Reading side-chain changes in a nanobody against an Imm63 domain protein

The target is a bacterial protein containing an immunity protein 63 domain.

Target sequence: MARKIDAPIEFLPAIGRSPYDAEPHVEIRNGELFYVVVERGKEIRRDKAVDLDDLLYLIFKTITFDMACRYLIRLGTDSTDQRSIIFSKQEELLGILNEEWKLLVQVEHAEV

The site considered here joins a strand (R46 to K48), a loop (V50) and helical stretches spanning D53 to K61 and E99 to E111. The binder is a nanobody, numbered sequentially rather than by an antibody scheme.

Starting design: EVQLVESGGGLVQAGGSLRLSCVASGIPDGFLRAAWYRQPPGNERDWVATIRLISTDYADSVKGRFTVSRDNAKNTLYLQMNSLEPEDTATYYCWDQNNQIWGQGTLVTVSS

Structure prediction before any mutation:
Amino acid sequence: MARKIDAPIEFLPAIGRSPYDAEPHVEIRNGELFYVVVERGKEIRRDKAVDLDDLLYLIFKTITFDMACRYLIRLGTDSTDQRSIIFSKQEELLGILNEEWKLLVQVEHAEV
Amino acid sequence: EVQLVESGGGLVQAGGSLRLSCVASGIPDGFLRAAWYRQPPGNERDWVATIRLISTDYADSVKGRFTVSRDNAKNTLYLQMNSLEPEDTATYYCWDQNNQIWGQGTLVTVSS
Repeated sequence: MARKIDAPIEFLPAIGRSPYDAEPHVEIRNGELFYVVVERGKEIRRDKAVDLDDLLYLIFKTITFDMACRYLIRLGTDSTDQRSIIFSKQEELLGILNEEWKLLVQVEHAEV
Repeated sequence: EVQLVESGGGLVQAGGSLRLSCVASGIPDGFLRAAWYRQPPGNERDWVATIRLISTDYADSVKGRFTVSRDNAKNTLYLQMNSLEPEDTATYYCWDQNNQIWGQGTLVTVSS
């Protein structure tokens, strides 16, 4: 999946890593899957995934958001359209991976 | 604030049927990805069924007997339970993946 969108290896979350990591990671607890986001040593988000498909969506939503932010920086624009550019790029990247994921993130973007 | 309220539980004889409902409030787009879980008395919570944008999936123990569906106009998730067995006795919970929330549960008791 990451190769289809040329995602940098450093964007991939660790699986089974210690909770002391400063990066997003995946946890399995009592047979349940979690996507965990840590910033500056603090857990700021913990999302339960129903299954592997949900977990992969959460992972690649974060990866493609970061890629979209980097895309915006490379454009070198100070446009007031920055949010729209990021959202459109993220939707494009997710659509390369999975069309349902693109539709899901489009709904989430419309709610913001 | 997003809230989920299950209903439709009750006492039913083996071989009977029930239809559970899970009504979402505070979600303008309704259910995108959602699941039903159940917790038998004295046991851990078990996954029952998942509904996605274009697919559904079921635990082996309920496949062919249970059907998950949704009505976007009513912000309601359904679980149709047919050919009920005593081992289906449990508190049934709905889970909304997008908002990471549980309902309060509805009790289903299947008597022999």

All structures and outcomes here are computed, and none is measured. The starting design, for which the model finds no reliable pose, is the first lead. Every change is made in the binder, and target residues are marked as such.

1. What does R33P do in CDR1, where the arginine has no assignable contacts?

Prediction: The candidate is a poorer predicted binder and is dropped. Its placement remains uncertain, so contacts cannot explain why.

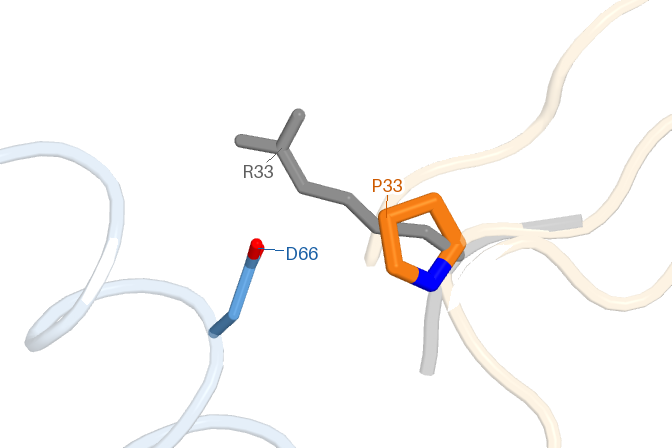
R33P near target D66, designs superimposed, with the old side chain gray, the new one orange and target residues blue. In every panel, a dashed line is a polar contact in that particular model; the discussion ignores those that don't recur across predictions.

2. Neither R52 nor L53 in CDR2 has a known partner. How does R52K with L53N fare?

Prediction: Predicted binding is reduced, and the lead stays. No dependable pose emerges, and the changes cannot be judged separately.

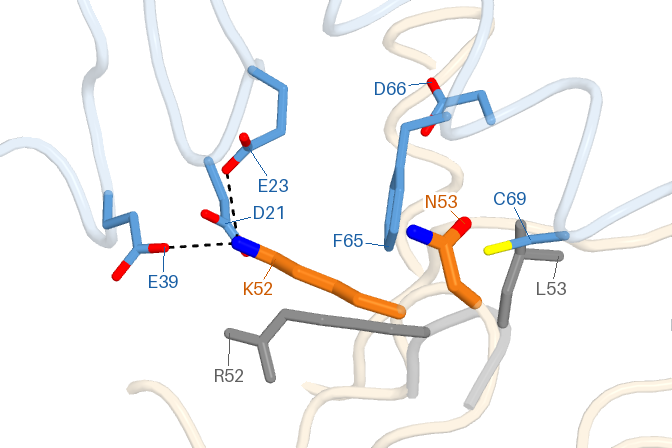
R52K and L53N, designs superimposed, with target D21, E23, E39, F65, D66 and C69.

3. What about L53Y alone, putting an aromatic ring at that unplaced position?

Prediction: Tyrosine is predicted to impair binding and is not kept. There is still no trustworthy interface to interpret.

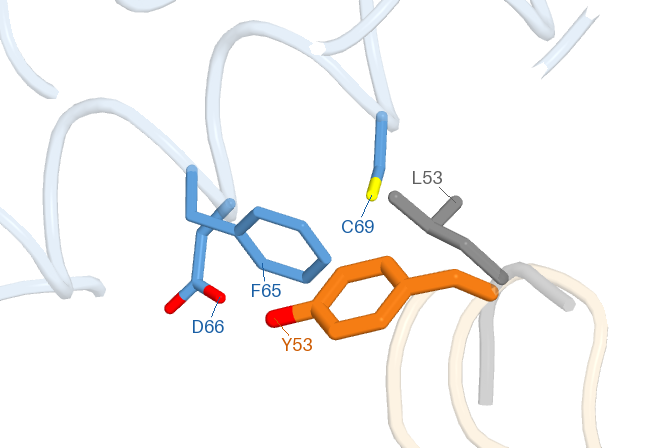
L53Y, designs superimposed, with target F65, D66 and C69.

4. P28 in CDR1 and I54 in CDR2 also lack defined contacts. What follows from P28R with I54L?

Prediction: This is a better predicted binder and becomes the current lead. It takes a definite pose, with R28 grazing target E111 and L54 grazing target E100. Arginine may suit the acidic surface, but such light contacts explain little, and neither change can be credited alone.

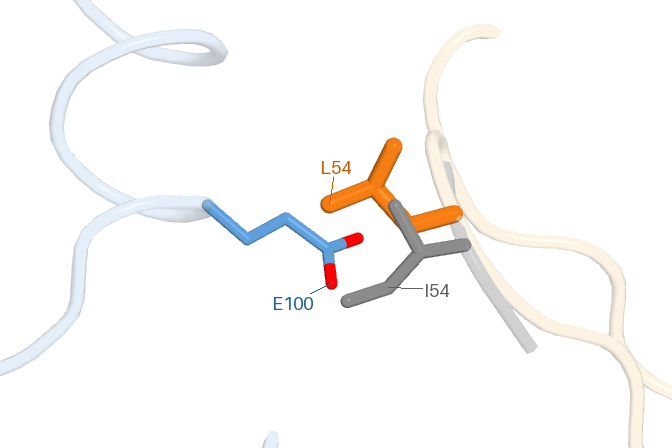
I54L beside target E100.

5. Binder L53 now lies against target E100, L103 and L104, its backbone hydrogen-bonded to that glutamate. How does L53R compare?

Prediction: The candidate is far less likely to bind, by the model, and is discarded. The pose dissolves. Despite the nearby acid, the target's leucines probably need a nonpolar partner.

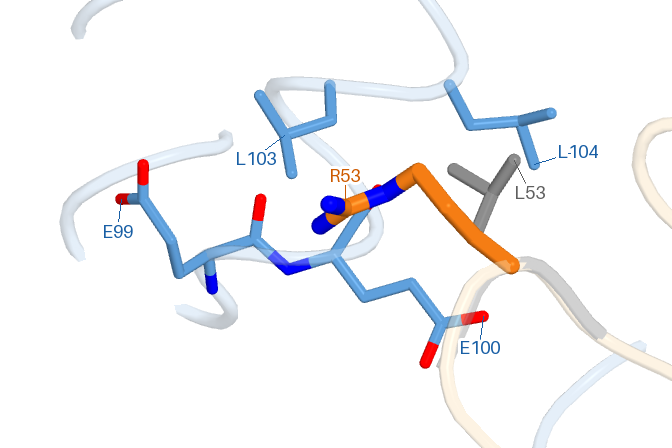
L53R, designs superimposed, with target E99, E100, L103 and L104.

6. Binder L53 has those same contacts, while L54 only brushes target E100. What happens with L53P and L54R?

Prediction: Predicted binding falls sharply, so the lead stands. No reliable pose survives. Proline lacks a backbone NH and restricts the loop, which could disrupt bonding to target E100, though R54 may share the blame.

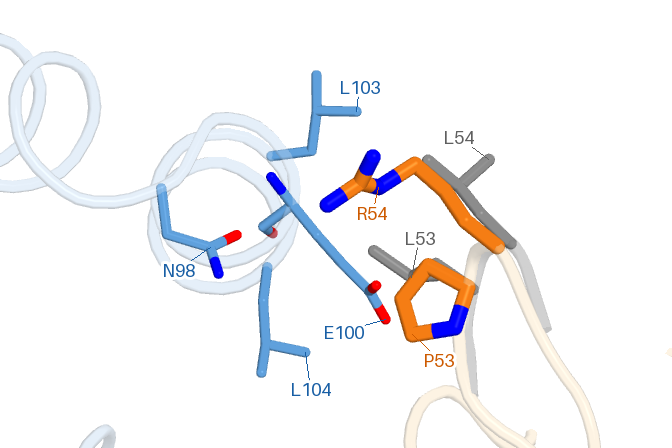
L53P and L54R, designs superimposed, with target N98, E100, L103 and L104.

7. L53I alters the same leucine. Q97S shortens a CDR3 residue that rests on target D54 and hydrogen-bonds to the backbone of target K48 and V50. What is their joint effect?

Prediction: The pair is predicted to improve binding and is carried forward. I53 preserves the leucine's contacts, plausibly because it is similarly sized and nonpolar. S97 hydrogen-bonds to target D54, and framework Y37 meets target K48. Binder R52 loses its salt bridge to target D54, and N98 its hydrogen bond to target E108. The credit cannot be divided.

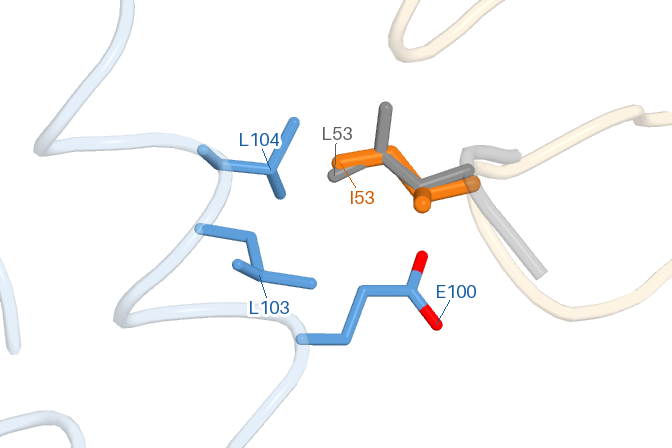
L53I with target E100, L103 and L104.

8. S55 in CDR2 lightly touches target E100. Does S55T matter?

Prediction: Predicted binding is essentially unchanged, and serine stays. Threonine makes the same faint contact, its extra methyl apparently adding little.

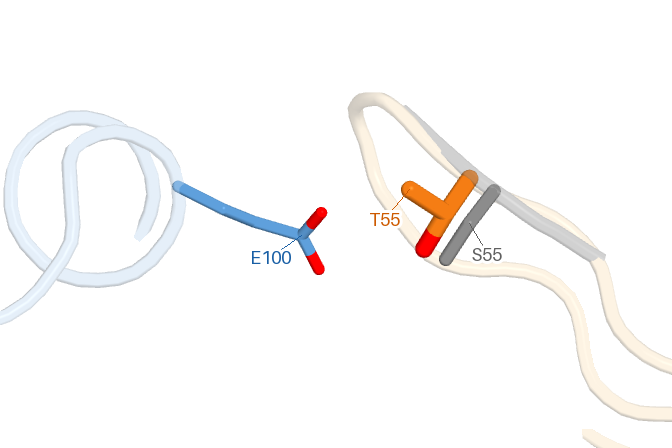
S55T beside target E100.

9. Binder T50 in CDR2 skims target V50 and D51. What does T50N do?

Prediction: The candidate is about as likely to bind, by the model, and is not adopted. N50 packs against target V50 and hydrogen-bonds to target D51, but S97 loses its bond to target D54. The gain and loss may cancel.

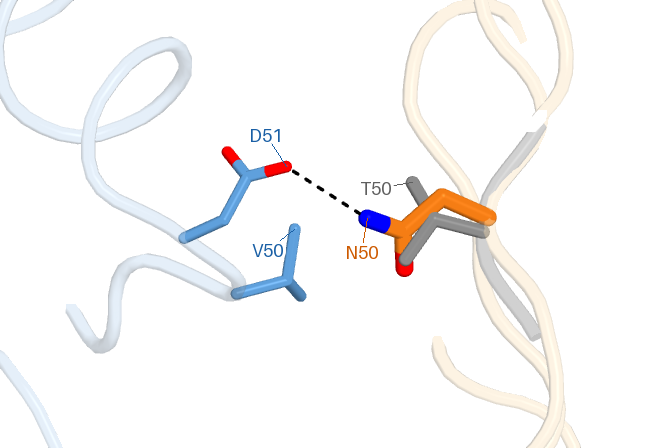
T50N with target V50 and D51.

10. L32 in CDR1 presses on target L104 and V107. What comes of trimming it with L32A?

Prediction: Alanine gives a better predicted binder and the new lead. It only just reaches those residues, while N98 gains a hydrogen bond to target E111 and R52 stops packing on target D53. Less bulk may let the loops settle more comfortably against the helix.

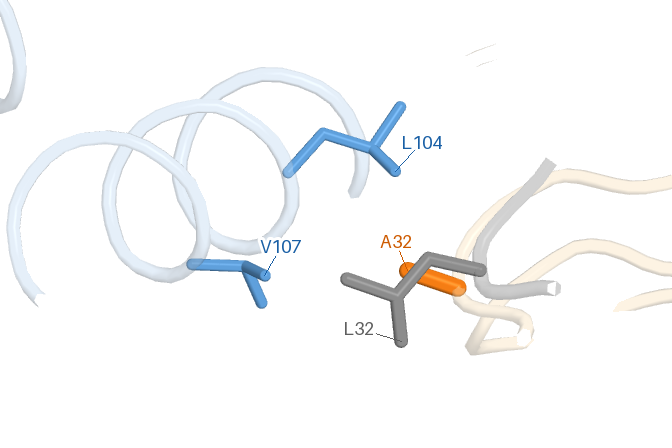
L32A with target L104 and V107.

11. Binder R33 forms salt bridges with target D51, D53 and D54 and packs on target D54 and L104. Q100 in CDR3 lies on target D47 and K48, bonding to the lysine's backbone. How does R33N with Q100N fare?

Prediction: Predicted binding is greatly reduced, and the candidate is rejected. It has no settled pose. Losing the charge facing the aspartates is a likely cause, but shortening Q100 could also matter.

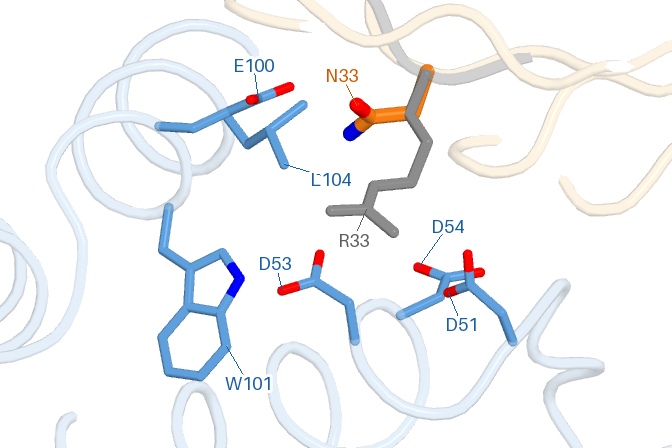
R33N, designs superimposed, with target D51, D53, D54, E100, W101 and L104.

12. Binder D57 in CDR2 sits close to target D51. What is the effect of D57N?

Prediction: The change is predicted to improve binding and joins the lead. N57 barely meets target D51, so relief of charge repulsion is the likely reason. Y37 gains packing on target V50, R52 bridges to target D54 again, and the L54 backbone bonds to target E100. Binder R33 loses packing on target D54, I53 its packing on target E100, and N98 its bond to target E111.

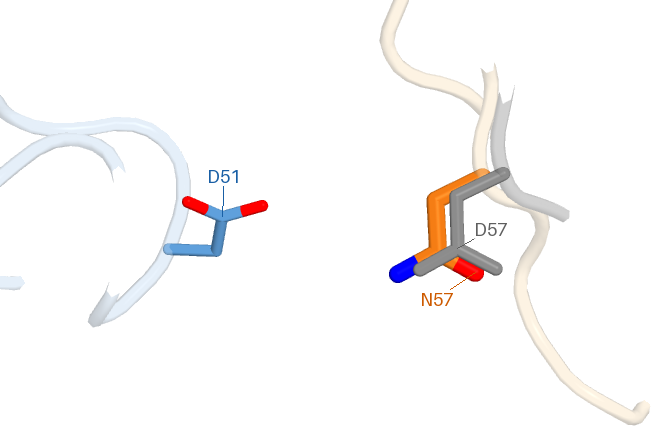
D57N beside target D51.

13. N99 in CDR3 has no lasting contact with the target. What does N99R bring?

Prediction: Predicted binding stays about level, and the lead is retained. R99 forms a salt bridge with target E111, perhaps too exposed to water to add much.

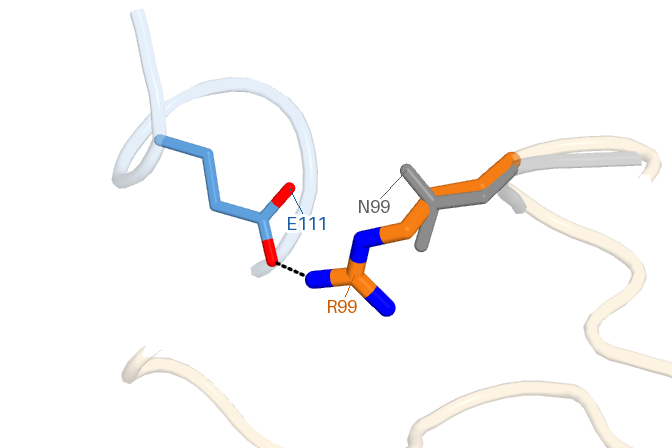
N99R beside target E111.

14. Binder S55 now hydrogen-bonds to target E100 through both backbone and side chain. How does S55G compare?

Prediction: Glycine makes a poorer predicted binder and is set aside. It has no steady contact. R33 shifts from target Y57 and K61 toward target D53, D54 and E100, and Y37 leaves target V50. Since threonine was tolerated earlier, the hydroxyl or a less flexible backbone probably matters.

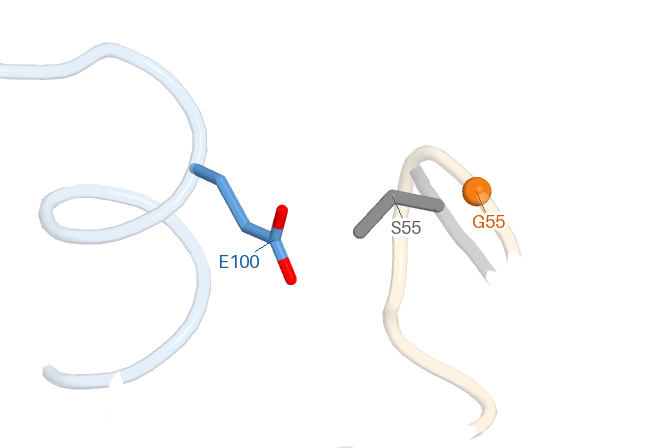
S55G beside target E100.

15. In CDR1, the backbone of D29 hydrogen-bonds to target E111, bringing like charges close, while G30 has no stable partner. What do D29N and G30S do?

Prediction: Predicted binding hardly moves, so the lead stays. N29 merely brushes target V107 and E111, and S30 finds no partner. L54 gains packing on target E99, while R52 loses its bridge to target D54. Lost bonds may offset the reduced repulsion.

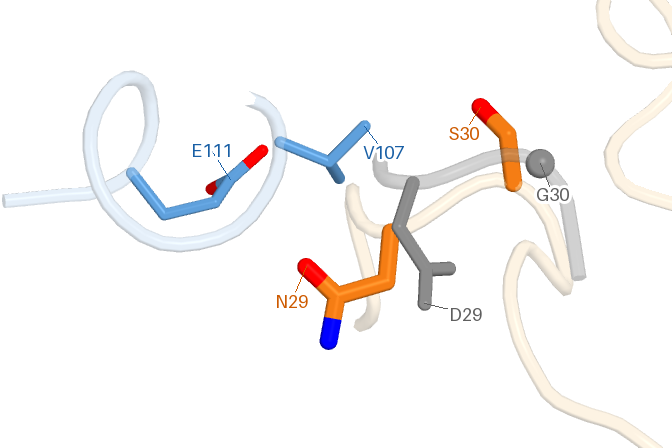
D29N and G30S with target V107 and E111.

16. In CDR3, W95 lies against target K48 and N98 grazes target E108. What results from W95D with N98K?

Prediction: This is a much poorer predicted binder and is dropped. D95 does form a salt bridge with target K48, as K98 does with target E111. However, Y37 loses its packing and hydrogen bond to target K48, and it and A35 engage target V50. Charge pairing may be a poor substitute for aromatic packing around the lysine, although neither change is isolated.

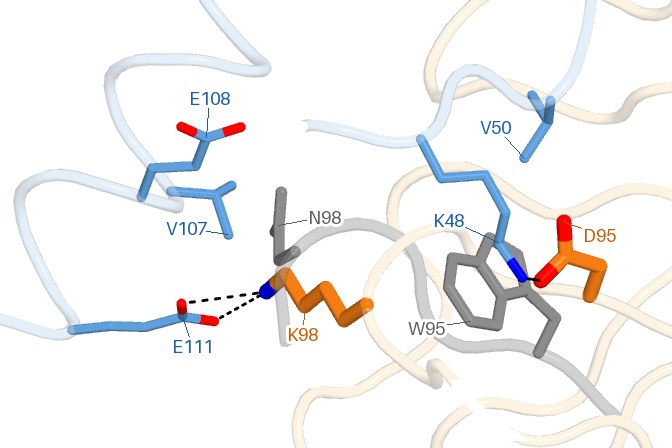
W95D and N98K with target K48, V50, V107, E108 and E111.

17. The lead still has D29 bonded through its backbone to target E111, with G30 and N99 unengaged. What if D29N, G30S and N99R are combined?

Prediction: Together they are predicted to improve binding, and all are kept, although candidates 13 and 15 were each neutral. N29 and R99 hold no steady contacts, and S30 skims target V107 and E111. N98 packs on target E108, while R52 loses its bridge to target D54. Contacts do not explain the gain, though a more positive binder may suit this acidic site.

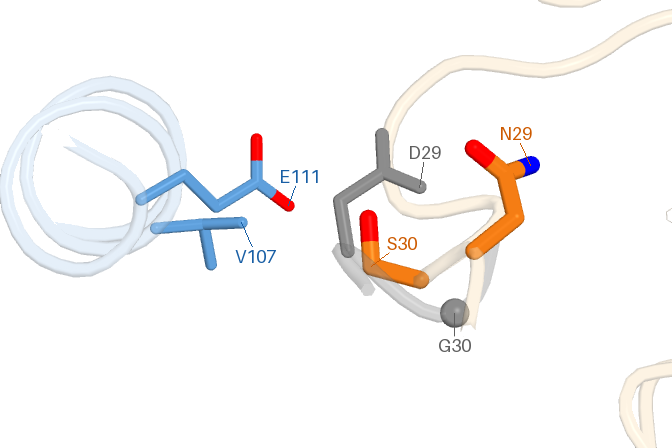
D29N and G30S, designs superimposed, with target V107 and E111.

Candidate 17 is the best design overall, a far better predicted binder than the start, with a confidently modelled interface. It carries P28R, D29N, G30S, L32A, L53I, I54L, D57N, Q97S and N99R.

Final design: EVQLVESGGGLVQAGGSLRLSCVASGIRNSFARAAWYRQPPGNERDWVATIRILSTNYADSVKGRFTVSRDNAKNTLYLQMNSLEPEDTATYYCWDSNRQIWGQGTLVTVSS

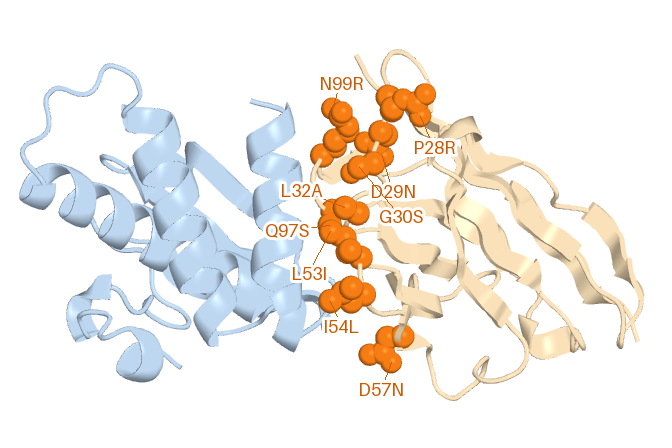
The final complex, with the target pale blue, the binder pale orange and side chains that differ from the start as orange spheres.

What does this target want from a binder? The predictions favor a CDR2 wrapped around target E100: R52 supplies a salt bridge, the backbone of residues 53 to 55 supplies hydrogen bonds, and S55 adds its hydroxyl. Aliphatic side chains at binder positions 53 and 54 cover target L103, with I53 also reaching target L104.

In CDR1, they favor a small residue at position 32, against target V107, and arginine at 33, which bridges to target D54 and E108 and packs on target Y57 and L104 despite nearby target K61. Binder N98 also rests on target E108. At the strand, aromatic Y37, W95 and W102 surround target K48, while the long amide of Q100 bonds to its backbone.

The predictions disfavor arginine at binder position 53, glycine at 55, bulky leucine at 32 and an acid at 57, facing target D51. Proline at 53 and replacement of R33, Q100 or W95 also look risky, though that evidence comes from paired changes or uncertain poses. An added salt bridge alone is no assurance of better predicted binding.